# Reshaping a minibinder against a bacterial DUF433 protein

The target surface covered by this binder was largely helical. A long helix near the C-terminus presented aromatic and aliphatic side chains flanked by charges, while shorter helices and loops added a second, partly nonpolar patch. The target was a bacterial DUF433 domain-containing protein, and the 89-residue minibinder met it with an N-terminal loop, a helix and three strands.

Target sequence: MAPYVERNTQGTLVVAGSRVSVGSVVRAFWTGETPETICQAFPALSLEQVYGAIAYYLAHRPEVDAEIATYDTEVTRLREAARMRNADLRSRLTAAQPARP

Starting binder sequence: GLPFADDFESPEEVVELVRSFKRAYGDALRITLDIIEEDGLYNVLLELENLETGEVHPRVFRVSKEFAKEVFEKLSKRFELEDVQPFSQ

Predicted complex (target, then binder):
């Protein structure tokens, strides 16, 4: 039986034969999205592949959780960089930032 | 490079991803795009939020200036994006 999960050339856990990360499927699973909704968001995946990724996650939680955490660290770094750049630009262009509704 | 970055072959593939999230989430989809230059490469942080659940699907990719510019232009043309300051600096 072919595996449902593999590592790509970048070292990321992906759904086998696709470029969709296992972490992406797991995030949707965490919020209670149905496998059918997940398939709509990731049209490269079959329903079988979605269930296979979830099953892999449930069997290998520490590995997948660690990968998600590493990815989230980079996401957090980039959000902060963007936030700081945007705050600097607003400061230089205006004395005050409008309140958000 | 970043070992956990998404591996997009073309800007159109990014557009197709966003289109699939629009099909899945409909009007609940919020799209955020941030582009940060580092050492001549462009880190694109694309975040796809489901407003009904609050879950955010981040996608990070490190690409050339030309690739990042095309992603921004194509997404801006087709979708509503949250505030971005692309190619600042």

All structures and effects described here were computed, with outcomes taken from interface scoring and none measured by experiment. Each step applied one or two swaps to the working design, meaning the best binder so far, and was compared with it.

## The N-terminal loop and the strands

Step 1 made the swaps Pro3Tyr + Glu47Lys, and predicted affinity fell. In the binder's N-terminal loop, position 3 kept its backbone hydrogen bond to the target's Thr12. On the second strand, Glu47 had packed against the target's Arg79 and formed a salt bridge with it, whereas Lys47 only grazed it. Placing a positive charge beside arginine was the likelier problem, although the swaps were not tested separately. Both were dropped.

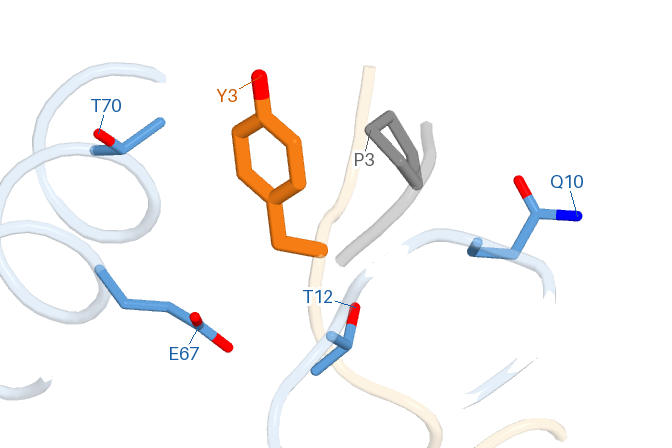
Pro3Tyr near target Gln10, Thr12, Glu67 and Thr70, with the old binder laid onto the new pose; in the close-ups the old side chain is gray, the new one orange and target residues blue. Here and below, any dashes link polar atoms that lie close in one sampled model; the discussion ignores those that don't recur across predictions.

Step 2, Arg59Lys on the third strand, scored above the working design. The arginine had only brushed the target's Ser24, Phe42 and Tyr71, while the lysine formed a hydrogen bond to Ser24. Lysine retains the positive charge in a more compact group, which probably fitted better beside the serine hydroxyl. Lys59 was carried forward.

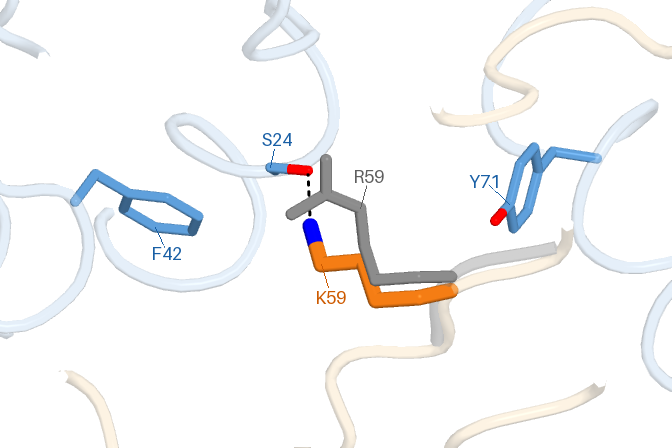
Arg59Lys with target Ser24, Phe42 and Tyr71.

In step 3, Glu37Pro on the first strand left predicted affinity essentially unchanged. The glutamate had made little contact with the target's Arg85. Proline packed against it, and the neighboring binder residue Ile36 gained contact with the target's Leu78. This extra packing brought no clear benefit, so Glu37 stayed.

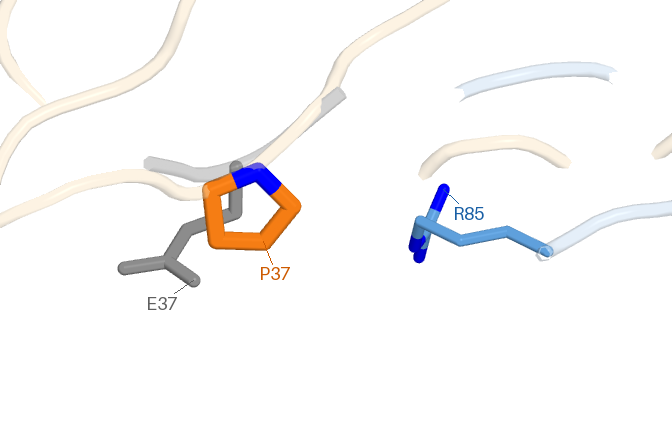
Glu37Pro beside target Arg85.

Phe4His, in step 4, also scored level with the working design. In the N-terminal loop, Phe4 had made a backbone hydrogen bond to the target's Thr12 and packed against a broad patch including Leu13, Ile68 and Tyr71. His4 packed only on Thr70, while the binder's Asp6 gained a hydrogen bond to the target's Tyr71. Giving up so much contact at no apparent cost suggested that the loop could settle in more than one way. The swap was not kept.

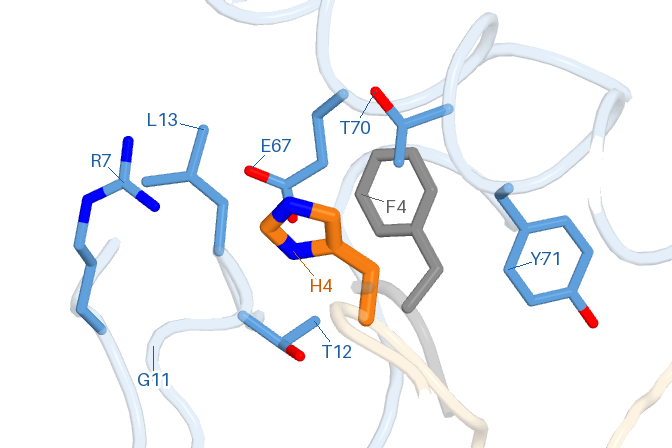
Phe4His with target residues including Thr12, Leu13, Glu67, Thr70 and Tyr71.

## The strands and the first helix

Step 5 combined Asp34Ser + Lys59Arg and gave a predicted loss. On the first strand, Asp34 had packed against the target's Ala82, which the smaller serine hardly reached. Restoring Arg59 removed the hydrogen bond to the target's Ser24. In light of step 2, that reversal could have been enough to explain the result, leaving the effect of Ser34 uncertain. Neither swap was retained.

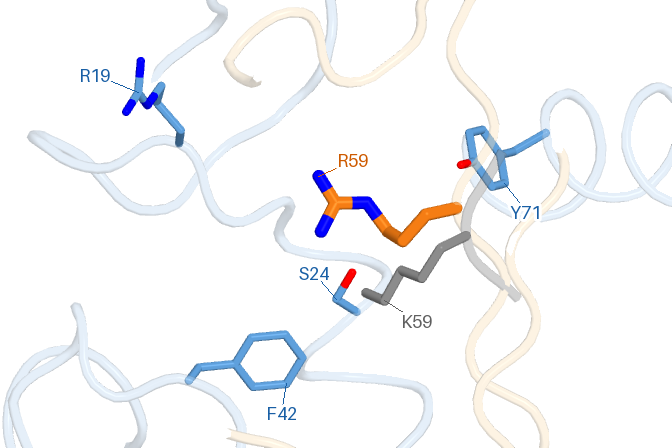
Lys59Arg with target Arg19, Ser24, Phe42 and Tyr71.

In step 6, Ile36Ser + Glu38Met was expected to reduce affinity. Both positions lay on the first strand, facing the target's long helix. Ile36 had covered the target's Ala81, Ala82 and Arg85, but serine kept only a faint contact with Arg85. Glu38 had formed a salt bridge with the target's Arg77, and methionine found no lasting partner. The rejected pair thus removed both nonpolar packing and a charge match, and either could have mattered.

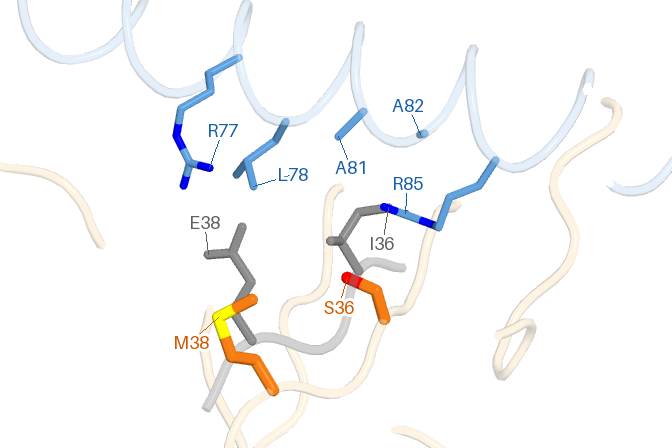
Ile36Ser + Glu38Met facing target Arg77, Leu78, Ala81, Ala82 and Arg85.

Step 7, Leu17Phe + Glu38Asp, scored below the working design. Leu17 in the first helix had packed on the target's Phe42, a contact the bulkier phenylalanine did not maintain. Asp38 kept the negative charge but lost the salt bridge to the target's Arg77, probably because it is one methylene group shorter. Even swaps within a chemical class can break contacts that depend on shape and reach. Both were discarded, with their separate costs unknown.

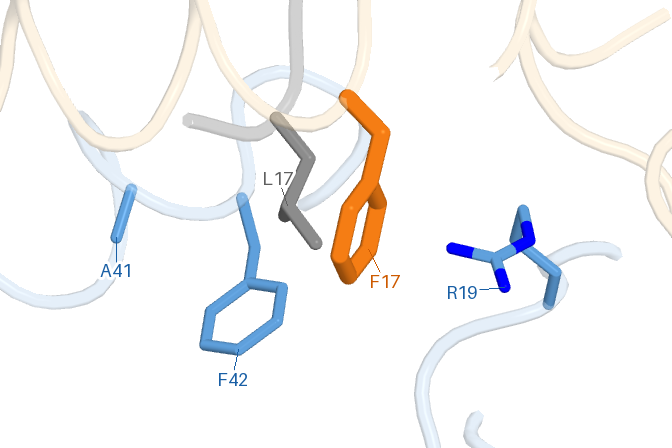
Leu17Phe near target Arg19, Ala41 and Phe42.

## The third strand and the face of the first helix

Step 8 introduced Pro58Gln, and predicted affinity fell sharply. On the third strand, Pro58 had packed against the target's Arg27, Tyr71 and Val75. Glutamine preserved the backbone hydrogen bond to Tyr71 but none of that packing. Farther away, the binder's Ala24 lost contact with the target's Gln40 and Ala41, and its Leu45 with Leu78. The compact, rigid proline ring therefore seemed to help seat the whole binder, and it was kept.

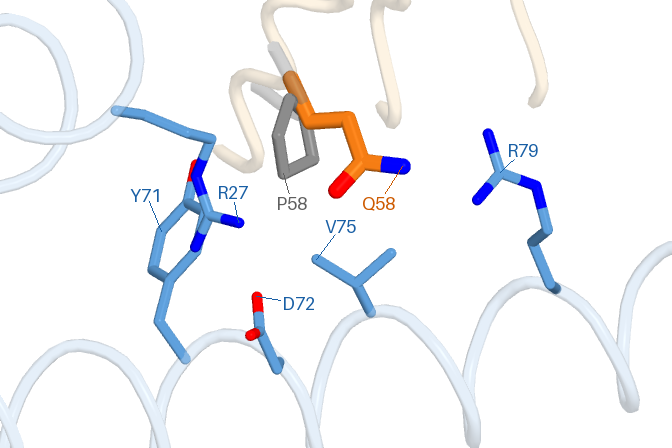
Pro58Gln among target Arg27, Tyr71, Asp72, Val75 and Arg79.

Ala24Leu + Lys59Arg came in step 9, with a predicted loss. In the first helix, Ala24 had packed on the target's Gln40 and Ala41, while leucine in this model contacted only Ala41. Arg59 again failed to make the hydrogen bond to the target's Ser24. Because arginine had already been the less favored residue there, the result said little about Leu24 itself. The working design was unchanged.

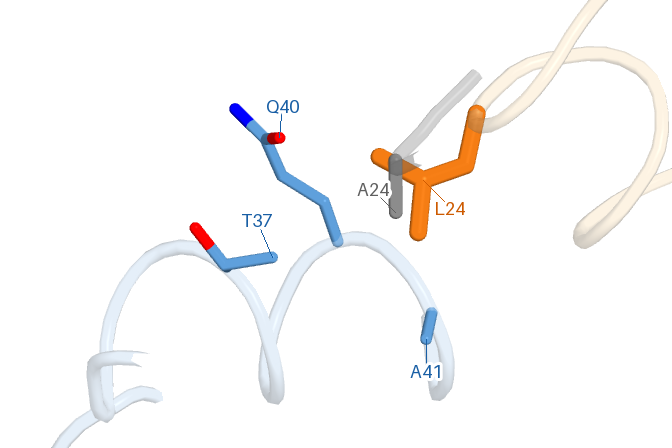
Ala24Leu with target Thr37, Gln40 and Ala41.

Step 10, Glu13Gln + Pro58Asp, scored far below the working design. Removing the charge from Glu13 in the first helix broke its salt bridge with the target's Arg19. Asp58 still touched the target's Val75 and gained a salt bridge to Arg79, but it lost the packing on Arg27 and Tyr71 and the backbone hydrogen bond to Tyr71. Read alongside step 8, this suggested that a new charge pair was a poor substitute for the proline's fit, though Gln13 may have added to the loss. Both swaps were rejected.

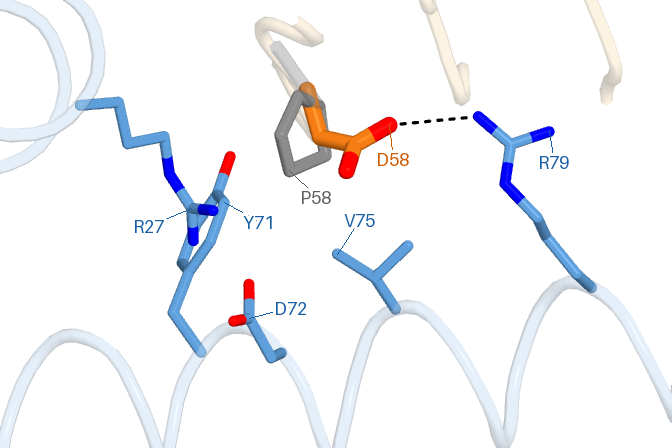
Pro58Asp among target Arg27, Tyr71, Asp72, Val75 and Arg79.

With Ala24Leu + Val60Ile in step 11, predicted affinity rose. This time Leu24 packed against the target's Thr37 as well as Gln40 and Ala41. On the third strand, Ile60 kept the valine's backbone hydrogen bond to the target's Tyr71 and its packing on Tyr71 and Leu78, and added Glu74 and Val75. Isoleucine extends valine by one carbon while keeping the beta branch that suits a strand. Both larger side chains plausibly filled spare room, though neither could be credited alone. The pair joined Lys59 in the working design.

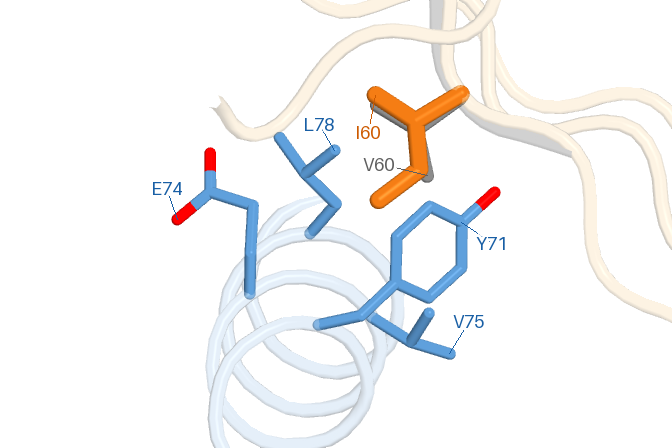
Val60Ile against target Tyr71, Glu74, Val75 and Leu78.

## The first helix and its neighbors at the interface

Step 12 tested Leu2Lys + Ser20Tyr and produced a large predicted loss. Leu2 in the N-terminal loop had only skimmed the target's Thr12, and lysine made no stable contact. In the first helix, Ser20 had fitted against the target's Ala41 and Pro43, while tyrosine kept only Ala41. The binder's Leu17 and Phe21 also both lost their packing on the target's Phe42. A bulky ring may have pushed the helix off this patch, although Lys2 could not be cleared of a role. Neither swap went forward.

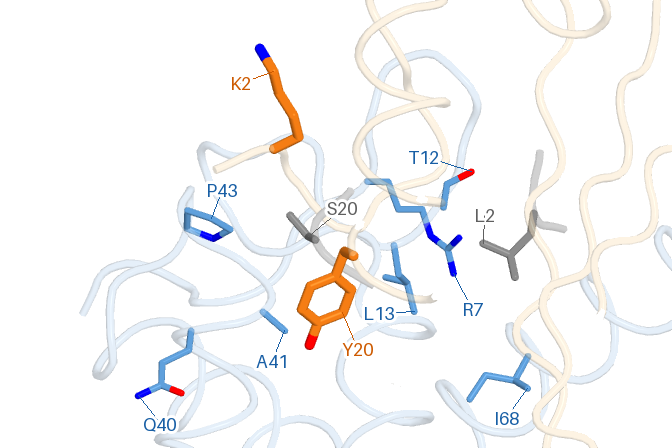
Leu2Lys + Ser20Tyr with target residues including Thr12, Leu13, Gln40, Ala41 and Pro43.

Asp7Gln, in step 13, made no appreciable difference to predicted affinity. This loop residue exchanged packing on the target's Arg19 for packing on Gln10. The aspartate had not formed a salt bridge, which may explain why its charge was dispensable. Asp7 remained.

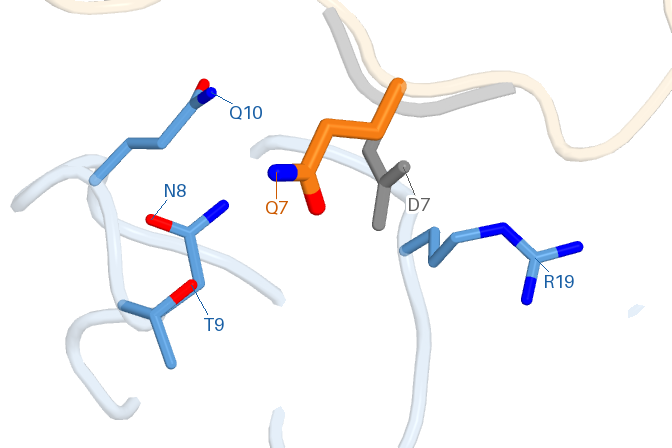
Asp7Gln near target Asn8, Thr9, Gln10 and Arg19.

Step 14 paired Ser20Arg + Ile60Leu, which was expected to reduce affinity. Arg20 kept contact with the target's Pro43 and replaced the packing on Ala41 with a hydrogen bond to its backbone. Leu60 retained most of the isoleucine's contacts but missed the target's Val75, and the binder's Leu45 lost contact with the target's Leu78. Moving the branch point at position 60 may have loosened this nonpolar cluster, or arginine may have been too large at position 20. The pair was set aside.

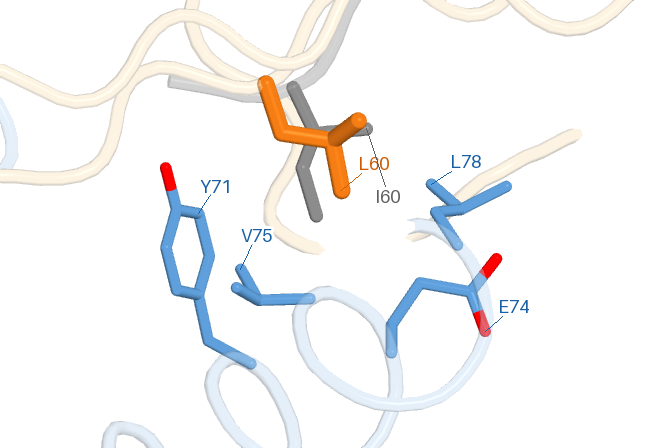
Ile60Leu against target Tyr71, Glu74, Val75 and Leu78.

## The loop, the strand edges and the second helix

In step 15, Phe4Pro + Glu55Ala gave a predicted gain. Phe4 had by then been packing on the target's Thr70 and Glu74, and proline kept both and added Tyr71. On the third strand, Ala55 rested on the target's Thr31, as the glutamate had. The binder's Ile35 lost a backbone hydrogen bond to the target's Arg85. Proline may have steadied the loop, and alanine may have shed an unneeded charge, but the modest contact changes did not settle the cause. Both swaps were adopted.

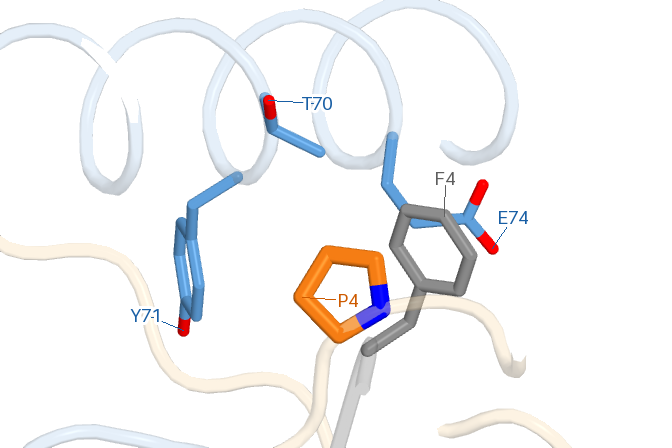
Phe4Pro with target Thr70, Tyr71 and Glu74.

Step 16, Glu9Asp + Glu37Pro, was neutral for predicted affinity. In the N-terminal loop, the shorter Asp9 still packed on the target's Arg19 but no longer formed a salt bridge. Pro37 packed on the target's Arg85, as in step 3. The binder's Glu13 also paired with Arg19, which perhaps made the bridge from position 9 expendable. Neither swap was kept.

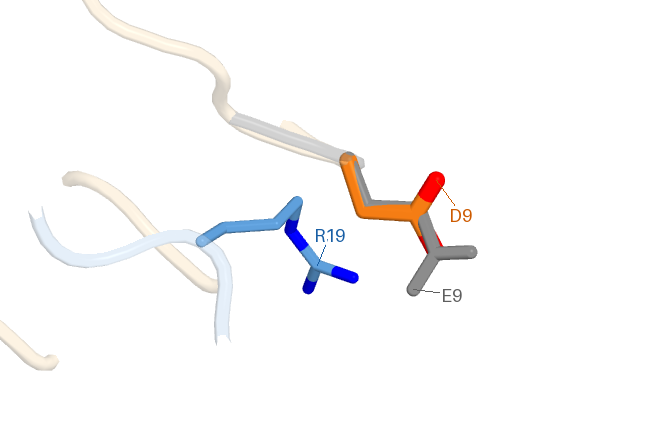
Glu9Asp beside target Arg19.

For step 17 the swap was Ser76Ala, and it scored about the same as the working design. Position 76 lay in the binder's second helix, where neither residue made a sustained contact with the target. With no interaction to gain or lose, the serine stayed.

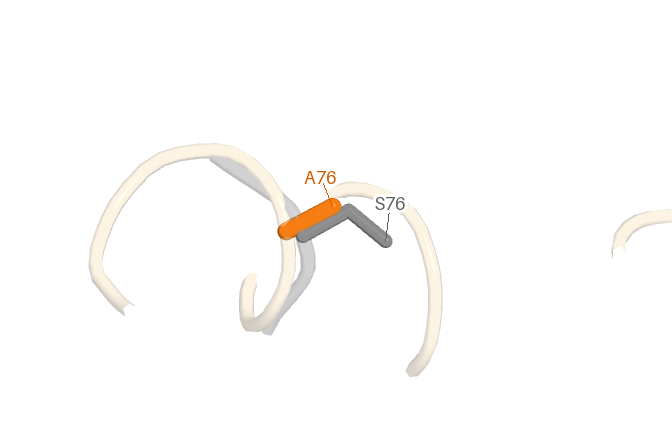
Ser76Ala, with no target residue close enough to be drawn.

## What the target's surface favored

The best design overall was the one from step 15, carrying Phe4Pro + Ala24Leu + Glu55Ala + Arg59Lys + Val60Ile. It scored far above the starting binder, and its interface was predicted with confidence.

Final binder sequence: GLPPADDFESPEEVVELVRSFKRLYGDALRITLDIIEEDGLYNVLLELENLETGAVHPKIFRVSKEFAKEVFEKLSKRFELEDVQPFSQ

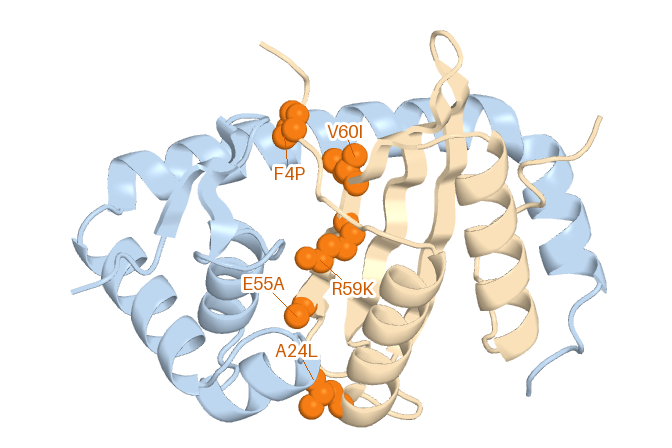
The whole final complex, with the target pale blue, the binder pale orange and the side chains that differ from the start as orange spheres.

The predictions favored a closely fitted third strand. The clearest single-swap evidence was for Pro58 against the target's Arg27, Tyr71 and Val75, and for Lys59 reaching the target's Ser24. Evidence from paired swaps supported Ile60 and Ile36 on the long helix, and Leu17, a small Ser20 and Leu24 on the patch from the target's Thr37 to Pro43. Pro4 and Ala55 were favored together.

Around this packing, the models favored keeping the binder's Glu13, Glu38 and Glu47 opposite the target's Arg19, Arg77 and Arg79, respectively, although none was tested alone. Binder positions 7, 9, 37 and 76 tolerated the swaps tried. The changes to avoid, according to the predictions, were polar replacements for Pro58, arginine at 59 and, less certainly, bulky residues at 17 or 20, serine at 36, and swaps that broke those three salt bridges.